# Side-chain replacements in a minibinder against an AAA+ ATPase domain-containing protein

The binder covered a surface formed by a tryptophan-bearing loop and neighboring helices, where acidic side chains lay beside exposed isoleucines. This surface belonged to the target, an AAA+ ATPase domain-containing protein from Paenibacillaceae. All structures and outcomes described here were computed rather than measured.

Target sequence: MSRNLYIISGPPGVGKSTTSKLLVQTLDKSAYISGDAVSHFPVKGRGKPWLDKDTNDLTWKNISSLVKNLLDYKYDVVLDYVAFPEDIDGLMTELADYHVRIIYVVLMVDRQTIIRRDRLRAEEYQMKERSIILLDEFENHPDLRVDNKLCTNHFTEAQLPEIVSGIINNEKYRVK

Starting minibinder, 64 residues: VDNSAKAKFFRMKIKRLYGYYFRSRGIEPDAEAIKAELDAMSEEELSVELVKLSEFAENGGKPQ

Backbone model:
């Protein structure tokens, strides 16, 4: 019986954590991985994953190991992390011997929405230009298929269960 | 061309930031010109460039 790996990606401020947490609660036997938390397992000597290849590689090796362990114990896995198509390709290589359905969803909003949401956050938590840069990177990524993008511009909290049901059931998000 | 794994990583990240800055100014990025420029840089030069671009982005596009 195959298990599922759900990768919930997108720029900061699009609702990755909120969507991932409802998704994991909806699944019968499931685990949640915060990629940001894994990236902070090193303390001293940590580089920023987007600037430092060693930190980026270590983060993905640790994520892959955690995913393998959870799949071995028959959990569905929800990964909440900023992941691009090349990261998914690397993860699929690491999971080549696993019988797992892999679902890749990139949450997207338009530029005006991401700016508005960032400005509503407390100043010390605002991502400012970085949120827009990451949105642009997802929008213009040559290997990111339209089928893997999920626009949430009109996202309300009442619609979250429907979005999660779509992530579970719609085969267009499947990459493996 | 520097073909180290780190140089490849840096070129990928820099190319995305260049793309962002060109598009934010209404200019379509010239992928071949960007590739030629980055291919001419060493791993060390690419590392310095990536840090410089990242700091520029964190300061709202203003130079330090």
């Amino acid at each position: 019986m195959s298990r599922n790996l759900y990768i919930i990606s997108g720029p900061p401020g699009v609702g990755k954590s909120t969507t991932s947490k409802l998704l994991v609660q909806t699944l019968d036997k499931s685990a949640y991985i915060s990629g940001d938390a894994v990236s902070h397992f090193p303390v001293k000597g940590r580089g920023k994953p987007w600037l430092d290849k060693d930190t980026n590689d270590l983060t993905w090796k640790n994520i892959s190991s955690l995913v393998k362990n959870l799949l071995d114990y028959k959990y569905d896995v929800v990964l909440d992390y900023v992941a691009f198509p090349e990261d998914i390709d690397g993860l699929m290589t690491e999971l080549a011997d696993y019988h797992v359905r892999i679902i890749y969803v990139v949450l997207m909003v338009d530029r005006q929405t991401i700016i508005r949401r960032d400005r509503l956050r407390a100043e010390e938590y605002q991502m400012k230009e970085r949120s827009i840069i990451l949105l642009d990177e997802f929008e213009n990524h040559p290997d990111l298929r339209v089928d893997n993008k999920l626009c949430t511009n009109h996202f309300t909290e009442a619609q979250l269960p429907e979005i999660v049901s779509g992530i579970i059931n719609n085969e267009k998000y499947r990459v493996k | 061309v520097d073909n180290s794994a780190k140089a490849k990583f840096f070129r990928m990240k820099i190319k995305r930031l260049y793309g962002y800055y060109f598009r934010s100014r209404g200019i379509e990025p010239d992928a071949e010109a960007i590739k030629a420029e980055l291919d001419a840089m060493s791993e060390e030069e690419l590392s310095v460039e990536l840090v410089k671009l990242s700091e520029f982005a964190e300061n709202g596009g203003k130079p330090q």

In the starting model, binder helix 1 reached from the target loop around W50 to the target helix carrying I133 and D136, while binder helix 3 lay against target L51. Each mutant was made from the best design so far and compared with it, and replacements were carried forward only where stated.

## Helices 1 and 3 along the target surface

The A5D, G19T, E58Y mutant was predicted to grip the target far less tightly than the starting design. Binder A5 had rested against target K53, G19 had grazed target D136, and E58 had formed a salt bridge with target K48. The mutant could not be placed reliably, so removal of that acidic partner and crowding at the formerly small residues remained only possible explanations.

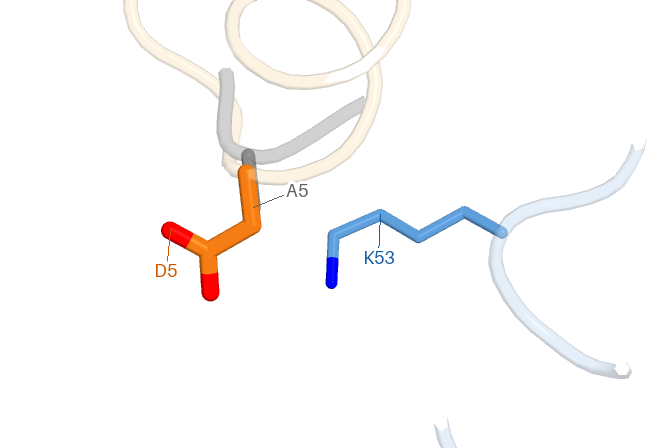
Binder replacement A5D near target K53, with the old side chain in gray, the new one in orange and the target in blue. Only one of the repeated predictions is pictured each time, with dashes for its possible hydrogen bonds; a bond that most other predictions lack is treated as absent in the text.

Together, K6R, F10L and R23A were computed to be strongly unfavorable for binding. On binder helix 1, K6 had paired with target D54, R23 had paired with target D136, and F10 had brushed target L51. No dependable bound arrangement emerged. Arginine preserves a positive charge whereas alanine removes it, making R23A a plausible but unisolated cause.

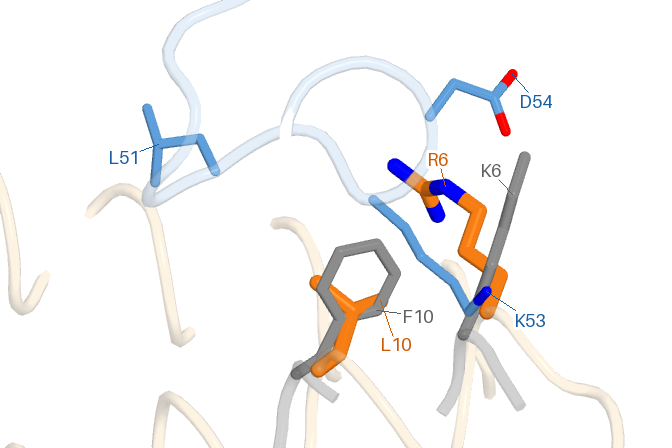
Binder replacements K6R and F10L with target L51, K53 and D54.

With A5E, F9W and S54N, predicted affinity rose above that of the starting design, and all three were kept. Binder W9 lay against target W50, L51, D52, K53 and N56, as F9 had, and its larger ring may have covered them more fully. Binder E5 touched target K53 more lightly than alanine had, while N54 on helix 3 stayed against target L51. The gain could not be assigned to one replacement.

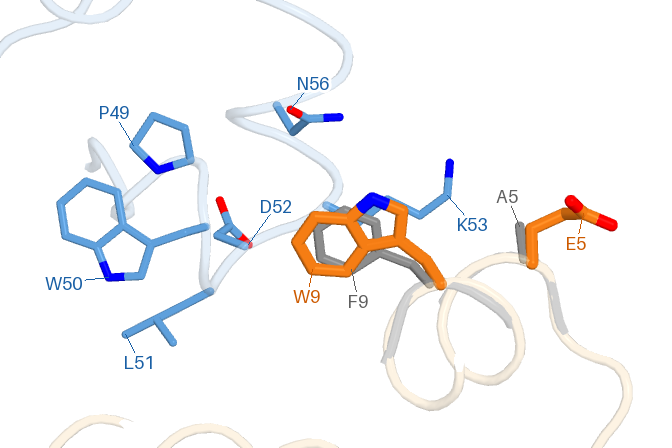
Binder replacements F9W and A5E with target P49 through K53 and N56.

The modelled effect of A31P, E37K and E58D on binding was favorable, and this mutant became the best design so far. Shortening the acid at binder position 58 moved its salt bridge from target K48 to R130, which may have seated helix 3 better. Binder positions 31 and 37, on helix 2, made no lasting target contact before or after, although they could have acted through the fold or overall charge.

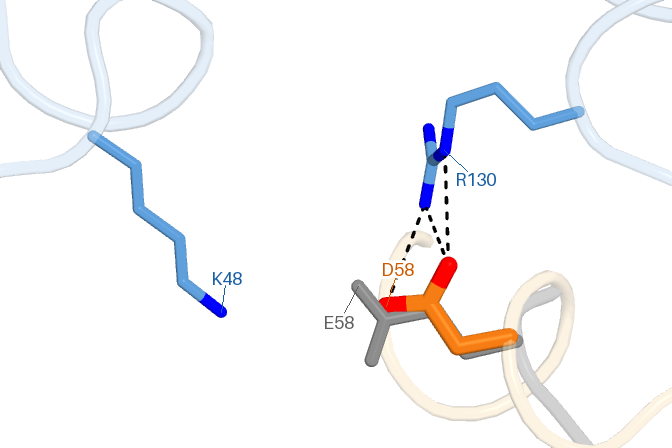
Binder replacement E58D with target K48 and R130.

The F10L, R16Q, A57Y mutant performed worse in the predictions than the best design so far. Binder R16 had formed a salt bridge with target E86 and a hydrogen bond with H141; neutral Q16 lost both, hydrogen-bonding to target E137 instead. Binder L10 lost the light touch on target L51, and the bridge from binder K6 to target D54 also disappeared. Closer packing of binder Y57 against target E129 and I133 apparently did not compensate.

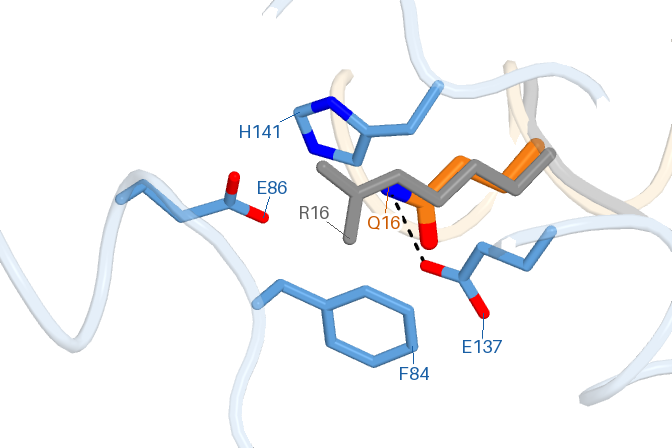
Binder replacement R16Q with target F84, E86, E137 and H141.

The K6Y, W9M, K13W form was expected to hold the target much more weakly. All three positions had faced the loop region, with binder K6 bridging to target D54 and binder W9 and K13 meeting target W50. No trustworthy complex was obtained. Removing positive charges and relocating aromatic bulk may have spoiled the fit to this loop.

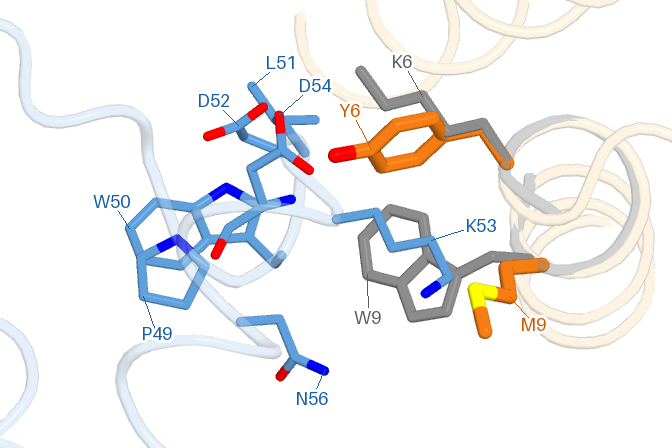
Binder replacements W9M and K6Y, laid onto the earlier design's pose, with target P49 through D54 and N56.

The combination of E55D, D58E and K62I was about neutral for predicted binding and was not retained. The longer acid at binder position 58 returned from target R130 to K48, while binder N54 traded a hydrogen bond with target R130 for one with W50. These exchanges may have roughly balanced. Binder positions 55 and 62 had no persistent target partner in either form.

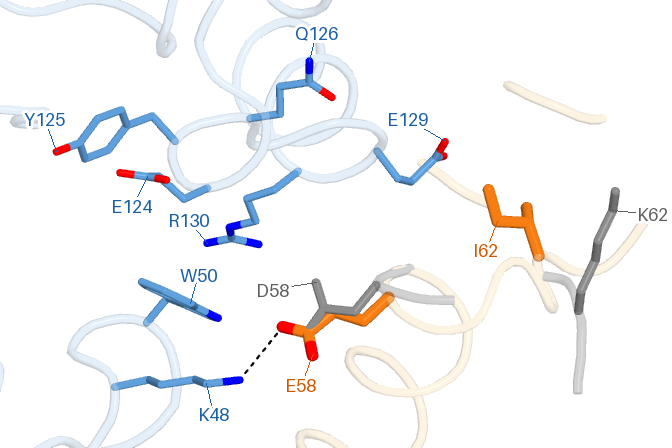
Binder replacements D58E and K62I with target residues including K48, W50, E129 and R130.

## The acidic patch facing helix 1

Replacements R16E, R23K and L50E lowered predicted affinity greatly relative to the best design so far. Binder R16 and R23 had paired with target E86 and D136, respectively, and binder L50 had made a hydrophobic contact with target L51. The mutant's placement was uncertain. An acid facing target E86 and E137 would probably be repelled, and another would be a poor partner for leucine.

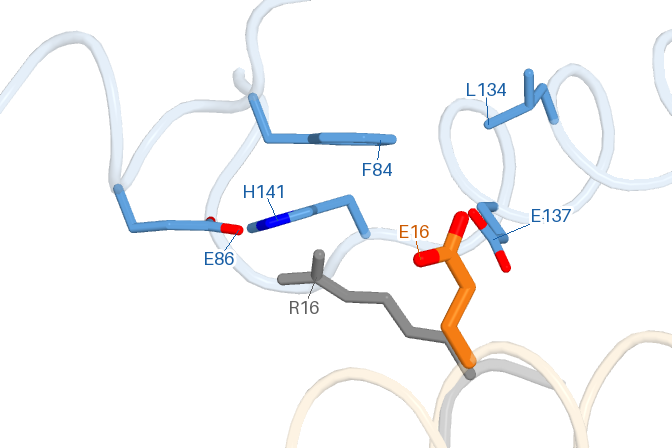
Binder replacement R16E, laid onto the earlier design's pose, with target F84, E86, L134, E137 and H141.

For R16K, L17F and K62R, the computed effect on binding was unfavorable. Binder K16 formed salt bridges with target E86 and E137 but lacked arginine's hydrogen bond to H141. Binder F17 met target I133 as leucine had, and loop position 62 still had no steady contact. Positive charge alone may not have substituted for arginine's broad hydrogen-bonding group, although the bulkier F17 could also have contributed.

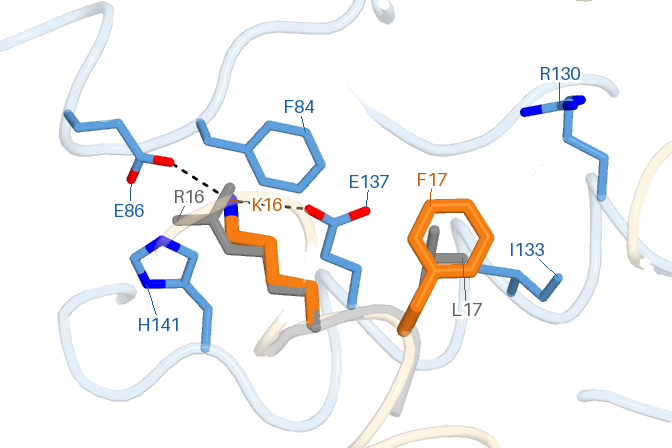
Binder replacements R16K and L17F with target residues including E86, I133, E137 and H141.

Against the target, the K6N, M12L, R23N mutant was predicted to fare far worse. Binder K6 and R23 had made salt bridges toward opposite ends of helix 1, with target D54 and D136, while binder M12 had lain against target E86. No reliable pose showed the new contacts, but short, neutral asparagines could not have reproduced either charge pair.

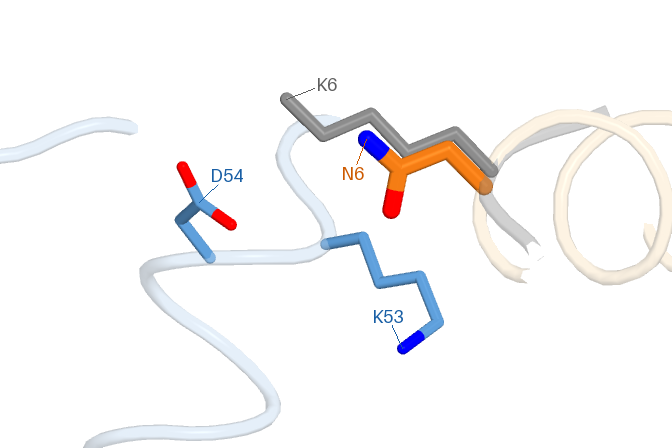
Binder replacement K6N with target K53 and D54.

The R16Y, R25K, A57G form gripped the target less tightly in the modelling. Binder Y16 kept the hydrogen bond to target H141 and lay against E137, H141 and P142, but gave up the salt bridge to E86. Binder position 25 remained without a steady contact, and G57, like alanine, only skimmed the target. The result suggested that ring packing did not make up for the missing charge, though glycine may also have loosened helix 3.

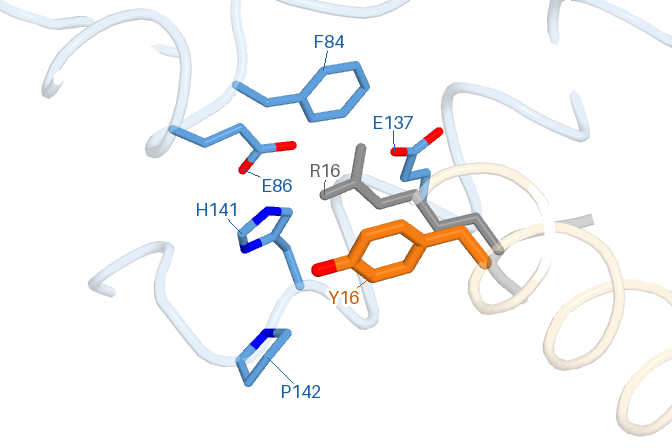
Binder replacement R16Y with target F84, E86, E137, H141 and P142.

Combining R16K, Y20F and A57G was highly unfavorable for predicted binding. Binder K16 again paired with target E86 and E137 without bonding to H141, and F20 retained tyrosine's packing against target I132, I133 and D136. Binder G57 made only glancing contact, and its neighbor D58 lost the bridge to target R130. Weakening on both helices might have explained the large drop, but the role of the missing tyrosine hydroxyl was unresolved.

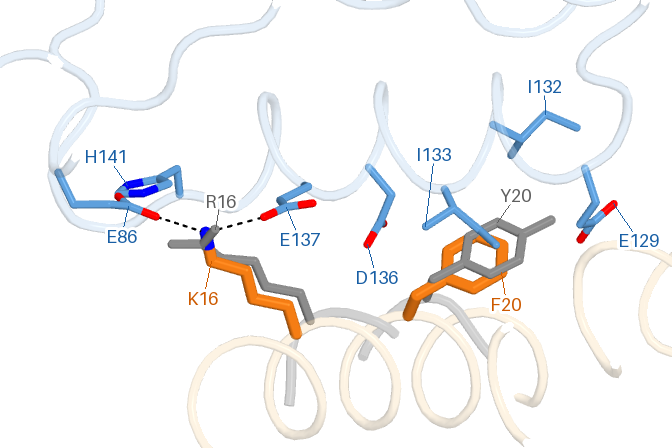
Binder replacements Y20F and R16K with target E86, E129, I132, I133, D136, E137 and H141.

## The target helix around R130 and I133

With K35E, A57L and D58E, computed affinity increased relative to the best design so far, and all three were carried forward. This time binder E58 kept the salt bridge to target R130. Binder L57 brushed target E129 and I133, where alanine had brushed R130 and I133, and position 35 on helix 2 still had no stable contact. Binder L17 lost its close packing against target I133, so the contacts did not readily explain the gain.

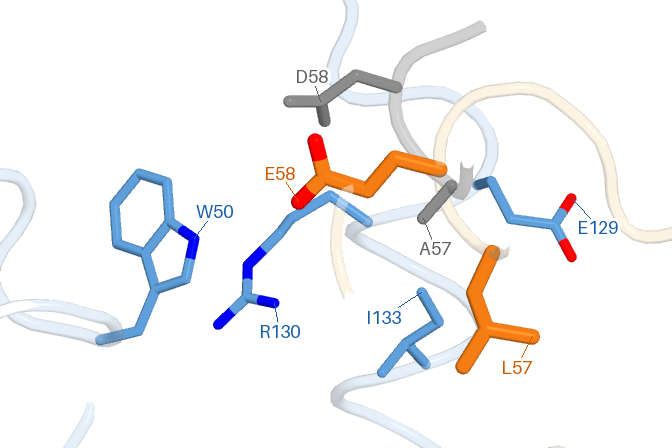
Binder replacements D58E and A57L with target W50, E129, R130 and I133.

The predicted effect of Y20L, L57K and E58K on binding was severely unfavorable. Binder Y20 had hydrogen-bonded to target E129 and covered I132, I133 and D136; L20 instead met D136, E137 and N140. Binder K57 lay against target E129, but the charge reversal at position 58 removed the bridge to target R130. Binder K13 also left target W50, and binder R23 left target D136 and N140, suggesting a shift of the whole interface.

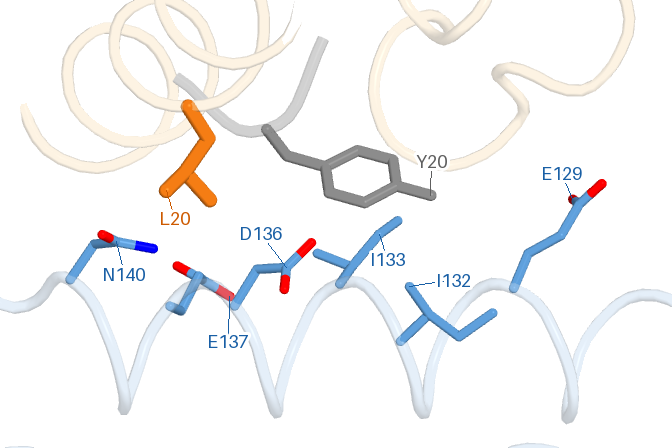
Binder replacement Y20L with target E129, I132, I133, D136, E137 and N140.

The K37M, N54S, L57V mutant performed far worse in the predictions than the best design so far. Binder N54 had packed against target L51 and hydrogen-bonded to R130, whereas the shorter serine only grazed W50 and L51. Binder V57 sat more closely against target I133, and position 37 remained without a regular partner. Losing asparagine's reach between the target's loop and helix was a plausible cause, though it was not tested alone.

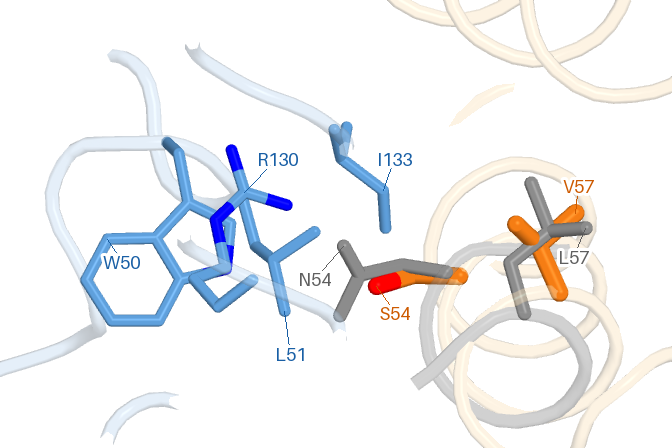
Binder replacements N54S and L57V with target W50, L51, R130 and I133.

The E5K, Y20W, L57I form was modelled as holding the target less tightly. Binder W20 stayed against target I133 and D136 but lost tyrosine's contact with I132 and hydrogen bond to E129, so the larger ring may have fitted less well. Binder position 5 still brushed target K53, now with a like charge. Added packing of binder I57 against target I133, and of binder R16 against target F84, apparently did not offset these changes.

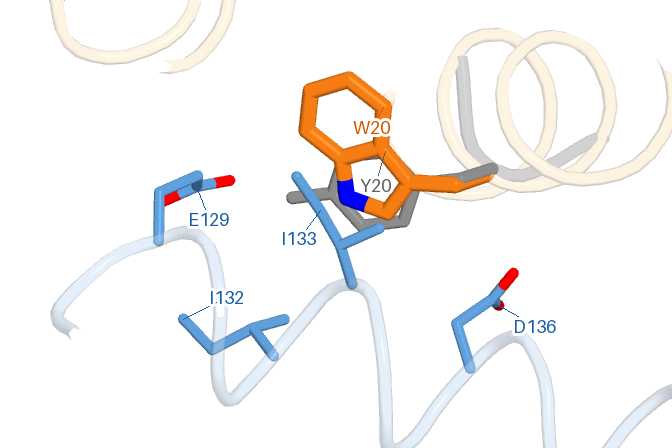
Binder replacement Y20W with target E129, I132, I133 and D136.

## The loop edge at target K53 and D54

Together, K6R, L57V and E58G were unfavorable for computed binding. Binder R6 preserved lysine's contacts with target K53 and D54, and V57 settled against target I133. Glycine at position 58 removed the salt bridge to target R130, which also lost its hydrogen bond with binder N54, while binder W9 slipped off target W50. These losses seemed a likelier explanation than the conservative change at position 6.

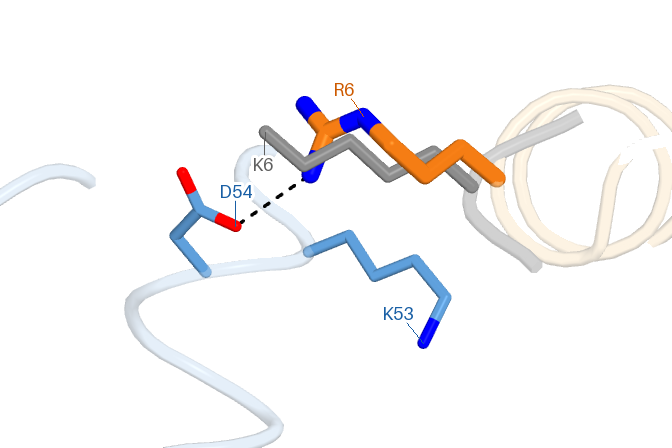
Binder replacement K6R with target K53 and D54.

With K6A, K13R and L17K, predicted affinity roughly matched that of the best design so far, which was retained. Binder A6 still met target K53 but lost the bridge to D54, and R13 touched target W50 more lightly than lysine had. Binder K17 turned a faint contact with target E137 into a salt bridge, and binder R16 paired with that acid too. These gains may have balanced the losses, which included the links from binder W9, R16 and N54 to target W50, H141 and R130, respectively.

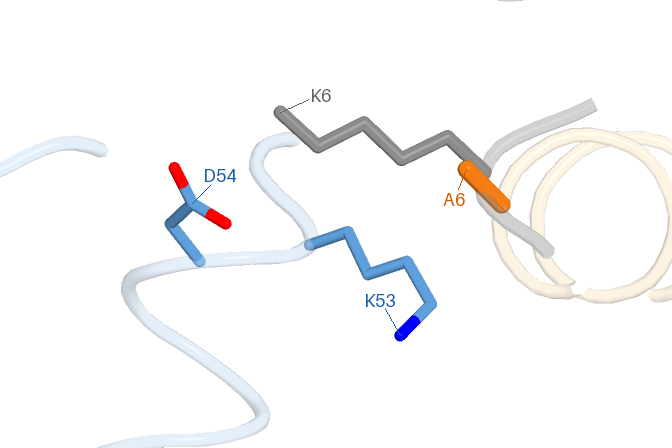
Binder replacement K6A with target K53 and D54.

## The interface as a whole

The best design overall was the K35E, A57L, D58E mutant, which had a confidently modelled interface and was predicted to bind far better than the starting design. It differed from the start by A5E, F9W, A31P, K35E, E37K, S54N and A57L, with position 58 restored to glutamate.

Final sequence: VDNSEKAKWFRMKIKRLYGYYFRSRGIEPDPEAIEAKLDAMSEEELSVELVKLNEFLENGGKPQ

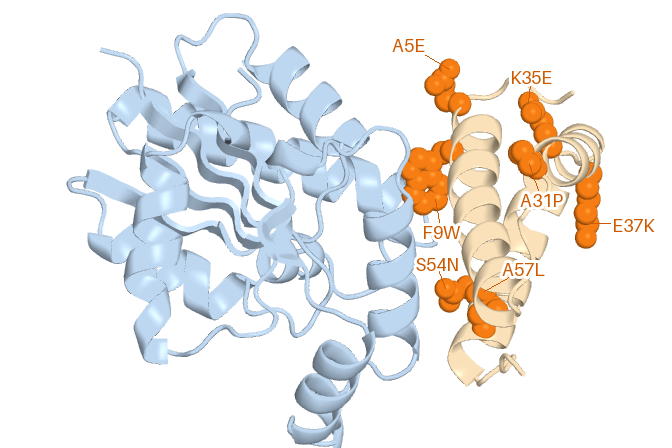
The whole final complex, with the target in pale blue, the binder in pale orange and side chains that differ from the start as orange spheres.

Because replacements always came in groups, the preferences at single positions were inferences. At the target loop, the predictions favored a broad aromatic residue at binder position 9, supported by K13 against target W50 and hydrophobic L50 against target L51. Binder K6 paired with target D54, although that bridge was dispensable in a mutant that gained others.

Along the acidic surface, the predictions favored binder R16, which reached both target E86 and H141, and binder R23 opposite target D136. Between them, binder Y20 offered a ring to the target's isoleucines and a hydrogen bond to its E129. On helix 3, they favored N54 and an acid at position 58, both directed at target R130, with lightly touching leucine at position 57; closer packing there never accompanied a gain. The changes they disfavored were those that replaced binder R16, Y20 or R23, shortened N54, or removed or reversed the negative charge at position 58.